Substitutions in an antibody Fv designed against bacterial thioredoxin

Target, bacterial thioredoxin: MPVLVDAWAAWCGPCKMIAPVIDELAAEMAGRVRVAKLNVDENPMTASRYNLRSIPTLLLFKGGREADRIVGVHPKSEISRRLEQLIA

Starting Fv, numbered sequentially along each chain: VH: EVQLVQSGAEVKKPGASVKVSCKASGYTFTKYHMSWVRQAPGQRLEWMGYINPKSGVTKYNEKFTGRVTITRDTSASTAYMELSSLRSEDTAVYYCARLDPTTTRDDSGSMDYWGQGTLVTVSS VL: DIQMTQSPSSLSASVGDRVTITCRASQDILNFVNWYQQKPGKAPKLLLYYANKLQSGVPSRFSGSGSGTDYTLTISSLQPEDFATYFCQQAYMGPFTFGGGTKVEIK

Every structure and binding outcome described here came from computational prediction, not from measurement.

1. With heavy-chain S108N and light-chain Y92L/F96M in place, the binder was predicted to underperform the parent, here the starting Fv. In CDR-L3, Tyr92 had packed against target Pro14 and made a backbone hydrogen bond with Gly13, while Phe96 lay against target Trp11. Ser108 in CDR-H3 only grazed target Lys16. The mutant could not be placed reliably, so its contacts were unknown. Losing aromatic surface may have hurt, but no substitution was isolated.

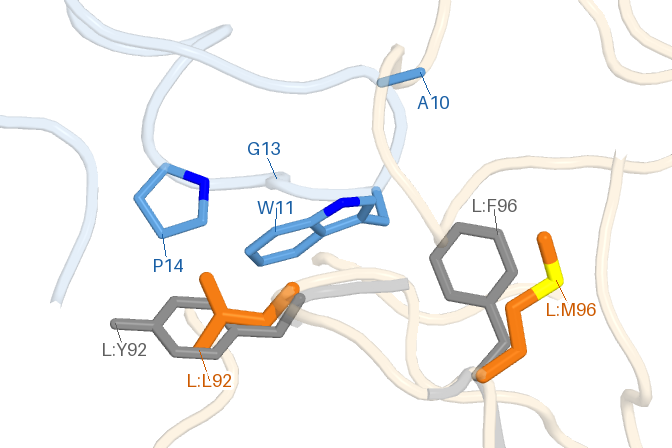
Light-chain Y92L/F96M laid onto the parent's pose near target Ala10, Trp11, Gly13 and Pro14, with old side chains gray, new ones orange and target residues blue. Throughout, dashed lines are the polar contacts of just the one model drawn; the description keeps to bonds found in a majority of the models.

2. The predicted outcome of heavy-chain V57D with light-chain A91E/Y92L was a loss of binding. Val57 in CDR-H2 had rested on target Asp41 and Glu42, and Ala91 in CDR-L3 had lightly touched target Trp11 and Gly13. Again no trustworthy pose emerged. An aspartate beside those acidic residues could have been repelled, though the added glutamate or the loss of the Tyr92 ring could also have been responsible.

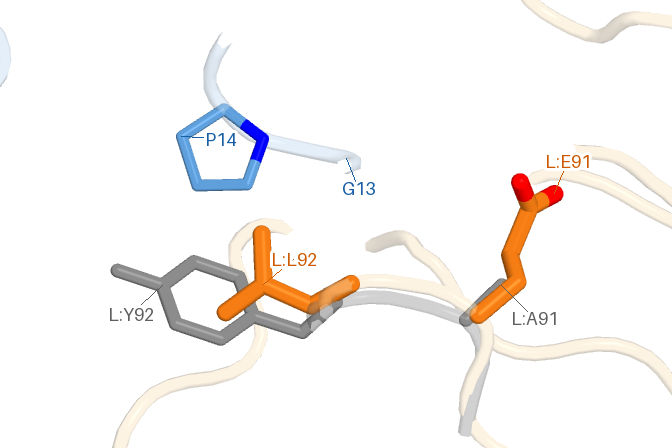
Light-chain A91E/Y92L laid onto the parent's pose near target Gly13 and Pro14.

3. The affinity of the heavy-chain H33F/V57A mutant was estimated to be higher than the parent's. In CDR-H1, Phe33 packed against target Ala10, which histidine had hardly reached. The smaller Ala57 kept its contact with target Glu42 but let go of Asp41. Better nonpolar packing and less crowding of the acidic pair were both plausible reasons. This mutant became the parent.

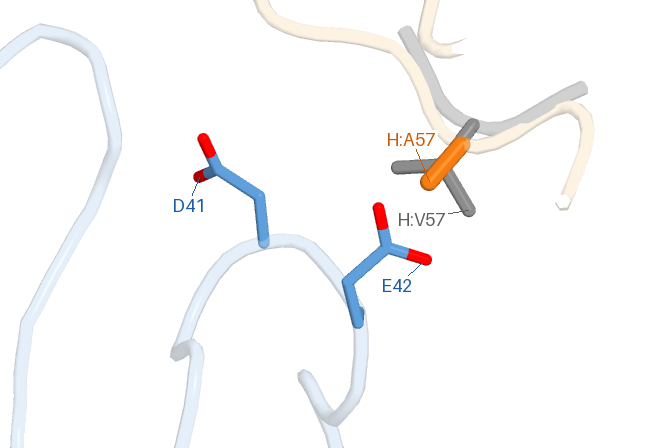
Heavy-chain V57A beside target Asp41 and Glu42.

4. When heavy-chain T102P/D107P and light-chain L30W were made, predicted recognition of the target deteriorated sharply. In CDR-H3, Thr102 had brushed target Lys16 and the Asp107 backbone had hydrogen-bonded to it. Leu30 in CDR-L1 had packed against target Met17. Prolines restrict a loop's shape and tryptophan needs much more room than leucine, but without a dependable pose these effects could not be separated.

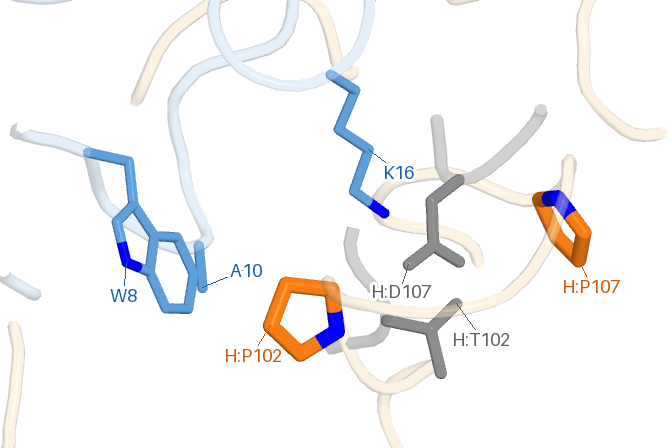
Heavy-chain T102P/D107P with target Trp8, Ala10 and Lys16.

5. Introducing heavy-chain D107P with light-chain G94A greatly lowered predicted binding. Both positions had bonded through their backbones, Asp107 to target Lys16 and Gly94, in CDR-L3, to target Trp11. The mutant's position on the target was uncertain. Glycine can adopt backbone angles that are costly for alanine, so even a methyl group might have disturbed CDR-L3, although the proline was also a candidate.

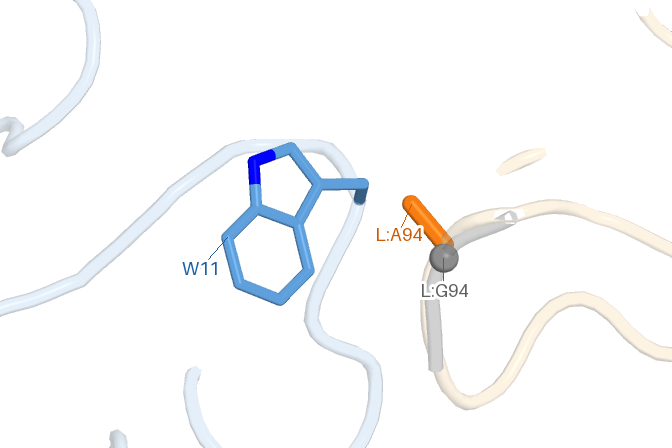
Light-chain G94A laid onto the parent's pose beside target Trp11.

6. For the mutant combining heavy-chain A57V and light-chain L30W, the computed strength of binding shrank markedly. Ala57 had sat against target Glu42 and Leu30 against target Met17. Both side chains grew, and the model no longer settled on a clear pose. Valine had been compatible with a defined pose in the starting Fv, which cast some suspicion on the tryptophan or the combination.

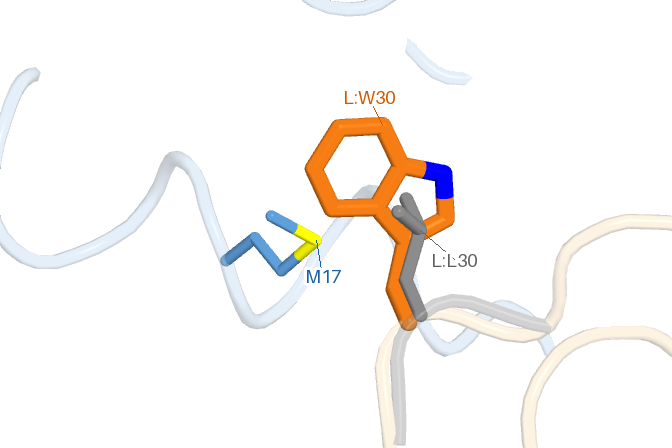
Light-chain L30W laid onto the parent's pose beside target Met17.

7. With heavy-chain Y50L in place, the binder was predicted to outperform the parent. Tyr50 in CDR-H2 had packed against target Ala10 and Trp11 and hydrogen-bonded to Asp41, whereas leucine made no consistent contact. The contacts therefore did not explain the gain. The smaller side chain may have let its neighbours settle more comfortably. Leu50 was carried forward.

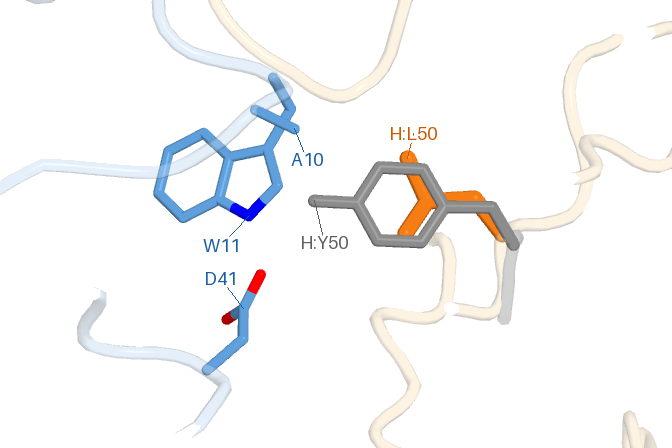
Heavy-chain Y50L with target Ala10, Trp11 and Asp41.

8. The outcome of heavy-chain T102P/G109I was a gain in predicted binding. Gly109 in CDR-H3 had only skimmed target Lys16, but isoleucine packed against Cys12, Gly13 and Lys16. Pro102 gave up threonine's backbone hydrogen bond to Lys16 and just brushed target Trp8. In CDR-H2, Leu50 now reached target Trp11 and Lys59 reached Asp41. Filling space with a hydrophobic side chain at 109 seemed the likeliest benefit, though it was not tested alone. Both substitutions joined the parent.

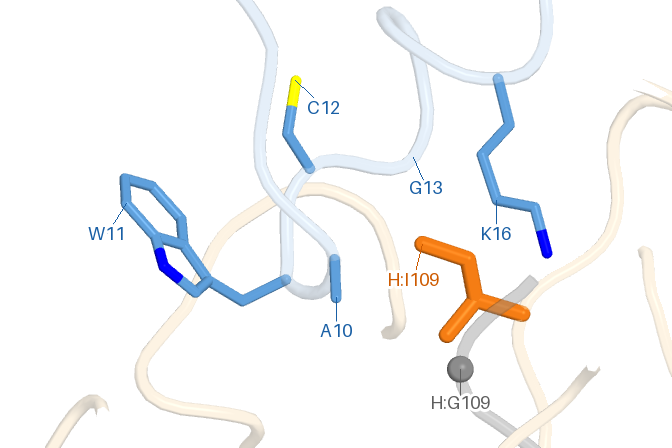
Heavy-chain G109I with target Ala10, Trp11, Cys12, Gly13 and Lys16.

9. The affinity of the light-chain L30W mutant was estimated to be lower than the parent's. In this parent Leu30 touched target Met17 only lightly, and tryptophan made no lasting contact with the target. As a lone substitution, it showed that Trp30 carried a predicted cost in this background, perhaps because the large, rigid ring found no surface to lie against.

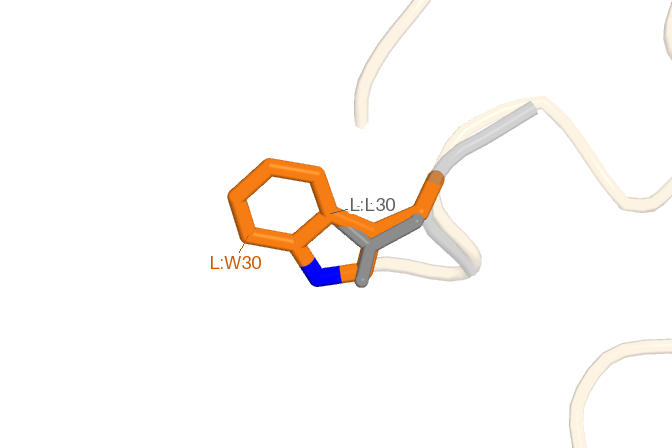
Light-chain L30W, with no target residue close enough to be drawn.

10. When heavy-chain N52Y/A57K was made, modelled recognition deteriorated severely. In CDR-H2, Tyr52 traded asparagine's hydrogen bond to target Glu42 for packing on Asp41 and Glu42, and Lys57 left Glu42 to form a salt bridge with Asp41. The pose shifted. Heavy-chain Ser55 lost its hydrogen bond to Glu42, Leu50 came off Trp11 and Lys59 came off Asp41. Heavy-chain Phe33 gained packing on Asp41, as did light-chain Phe32 on Lys16 and Tyr92 on Gly13. These gains apparently could not repay the disruption of the small polar groups around Glu42.

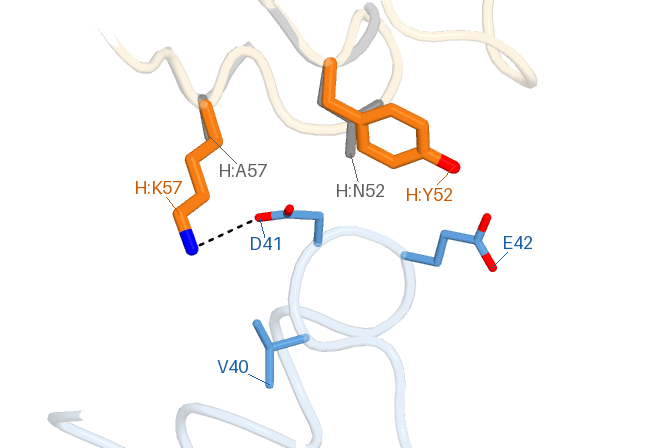
Heavy-chain N52Y/A57K near target Val40, Asp41 and Glu42, with the parent laid onto the new pose.

11. Introducing heavy-chain F33L/P102R/D107P raised predicted binding. Leu33 barely reached target Ala10, where phenylalanine had packed, and heavy-chain Leu50 lost its contact with Trp11. Arg102 grazed target Lys16, whereas proline had grazed Trp8. Pro107 also grazed Lys16, replacing an aspartate that by now had no stable contact. Such faint contacts did not account for the improvement. Proline may have stiffened CDR-H3 in a useful shape, and its failures in mutants 4 and 5 evidently depended on the other substitutions or the background. This mutant became the parent.

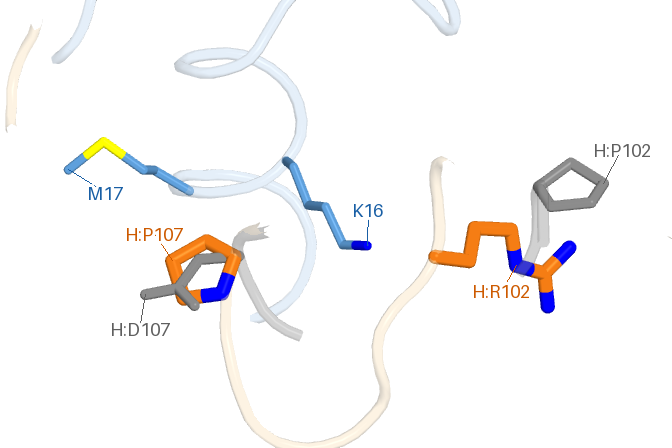
Heavy-chain P102R/D107P near target Lys16 and Met17, with the parent laid onto the new pose.

12. For heavy-chain S55T/A57V with light-chain L30W, the predicted strength of binding fell steeply. Thr55 kept serine's hydrogen bond to target Glu42 and added packing there, and Val57 touched Asp41 as well as Glu42. Trp30, however, lost leucine's contact with target Met17, and heavy-chain Ser108 lost its backbone hydrogen bond to Lys16. The branched side chains in CDR-H2 may have nudged the binder enough to loosen contacts elsewhere, adding to any cost from the tryptophan.

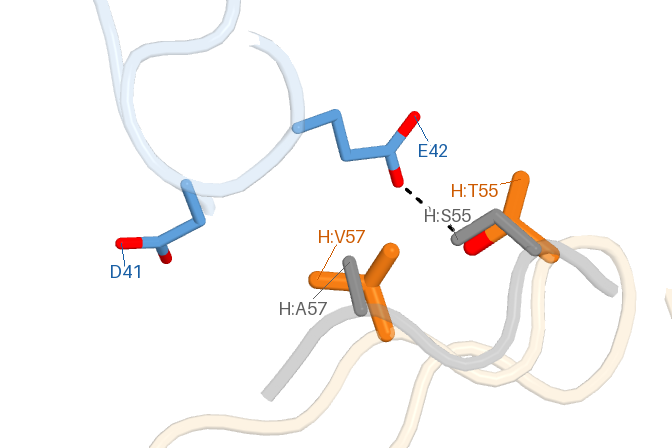
Heavy-chain S55T/A57V beside target Asp41 and Glu42.

13. With heavy-chain L33F and light-chain L30W in place, the binder was predicted to underperform the parent. Phe33 restored packing against target Ala10, but Trp30 failed to hold the Met17 contact that leucine had made. The result resembled that of L30W alone, so the tryptophan could have explained it. Closer contact at Ala10 was not enough to compensate.

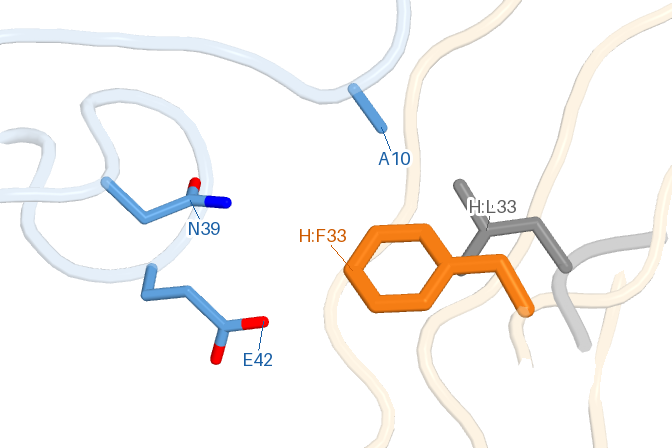
Heavy-chain L33F with target Ala10, Asn39 and Glu42.

14. The outcome of heavy-chain P101L with light-chain L30W was no real change in predicted binding. Pro101 in CDR-H3 had packed against target Ala10 and hydrogen-bonded to Lys16 through its backbone. Leucine packed against both residues without that bond, and heavy-chain Ile109 lost contact with Cys12. This time Trp30 did lie against target Met17, which may explain why it was tolerated. The parent was kept.

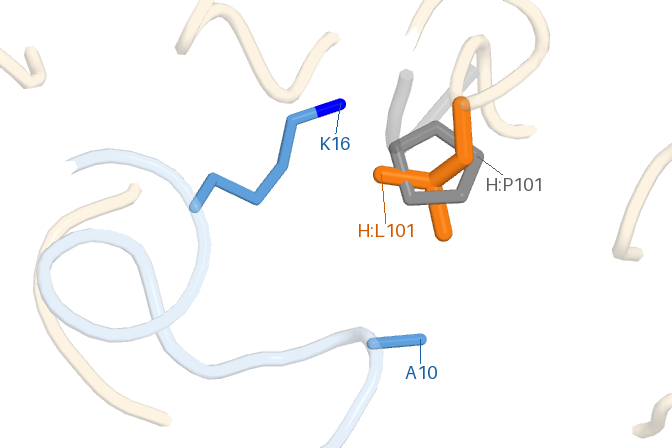
Heavy-chain P101L with target Ala10 and Lys16.

15. The affinity of the heavy-chain L33F/D100N/R102P mutant was estimated to be lower than the parent's. Phe33 packed against target Ala10. In CDR-H3, Pro102 packed against Trp8 and made a backbone hydrogen bond to Lys16, which arginine had only brushed. Asn100 grazed Lys16, where aspartate had made no regular contact. These added contacts did not explain the decline. Removing a negative charge near the lysine, or altering the loop's internal support, might have contributed.

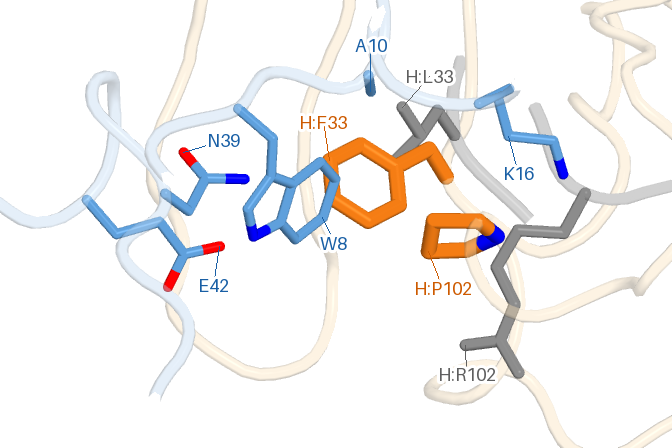
Heavy-chain L33F/R102P with target Trp8, Ala10, Lys16, Asn39 and Glu42.

16. When heavy-chain L33H/K59E and light-chain F32G were made, predicted recognition deteriorated drastically. Leu33 had been marginal at target Ala10, but Lys59 had packed against Trp11, and Phe32 in CDR-L1 had covered Gly13 and Met17. No reliable pose was found. Glycine removed that aromatic cover and glutamate put a negative charge near target Asp41, so either could have been damaging.

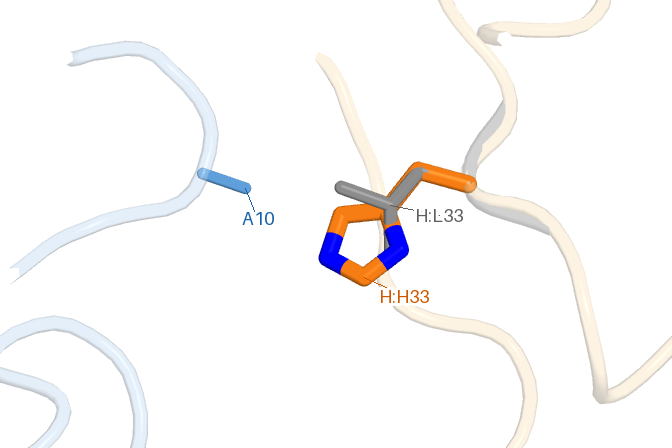
Heavy-chain L33H laid onto the parent's pose beside target Ala10.

17. Introducing heavy-chain R102P with light-chain L30W left predicted binding essentially intact. Pro102 packed against target Lys16 more closely than arginine had, and Trp30 kept the contact with Met17. Meanwhile heavy-chain Pro101 and Ser108 lost their backbone hydrogen bonds to Lys16, and Ile109 came off Cys12. Gains and losses may have cancelled, and arginine did not appear essential at 102. The parent was kept.

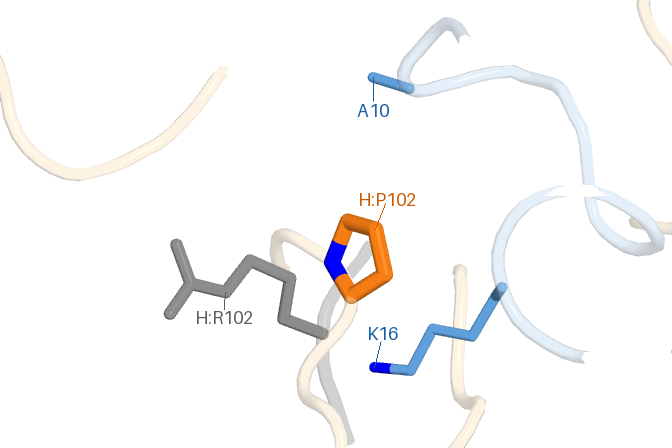
Heavy-chain R102P with target Ala10 and Lys16.

The best design overall was mutant 11, which carried heavy-chain H33L/Y50L/V57A/T102R/D107P/G109I and an unchanged light chain. It was predicted to bind far better than the starting Fv, and its interface was modelled with confidence.

Final Fv: VH: EVQLVQSGAEVKKPGASVKVSCKASGYTFTKYLMSWVRQAPGQRLEWMGLINPKSGATKYNEKFTGRVTITRDTSASTAYMELSSLRSEDTAVYYCARLDPRTTRDPSISMDYWGQGTLVTVSS VL: DIQMTQSPSSLSASVGDRVTITCRASQDILNFVNWYQQKPGKAPKLLLYYANKLQSGVPSRFSGSGSGTDYTLTISSLQPEDFATYFCQQAYMGPFTFGGGTKVEIK

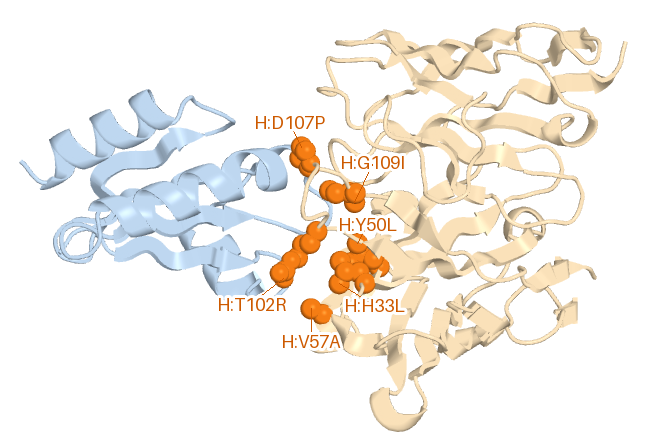
The final complex, with the target pale blue, the binder pale orange and side chains that differ from the start shown as orange spheres.

The predictions favored nonpolar cover over the target's stretch from Trp11 to Met17. Light-chain Phe32, Tyr92, Met93 and Phe96 supplied most of it, with light-chain Leu30 on Met17, heavy-chain Ile109 on Cys12 and heavy-chain Lys59 against Trp11. The backbones of light-chain Tyr92 and Gly94 bonded to Gly13 and Trp11. Mutants that stripped these aromatics or replaced Gly94 fared worse, though always alongside other substitutions.

At target Glu42, the models preferred small hydrogen-bonding side chains, heavy-chain Asn52 and Ser55, with alanine at 57. Target Lys16 was held by the backbones of heavy-chain Pro101 and Ser108, in a loop that accepted proline at 107 and either arginine or proline at 102. Leucine was preferred to tyrosine at heavy-chain 50 and was sufficient at 33.

The predictions argued against extra bulk or negative charge in CDR-H2 near target Asp41 and Glu42, and against tryptophan at light-chain 30, which at best broke even. Added contacts, even a salt bridge, were no guarantee of better predicted binding, especially when existing hydrogen bonds were lost along the way.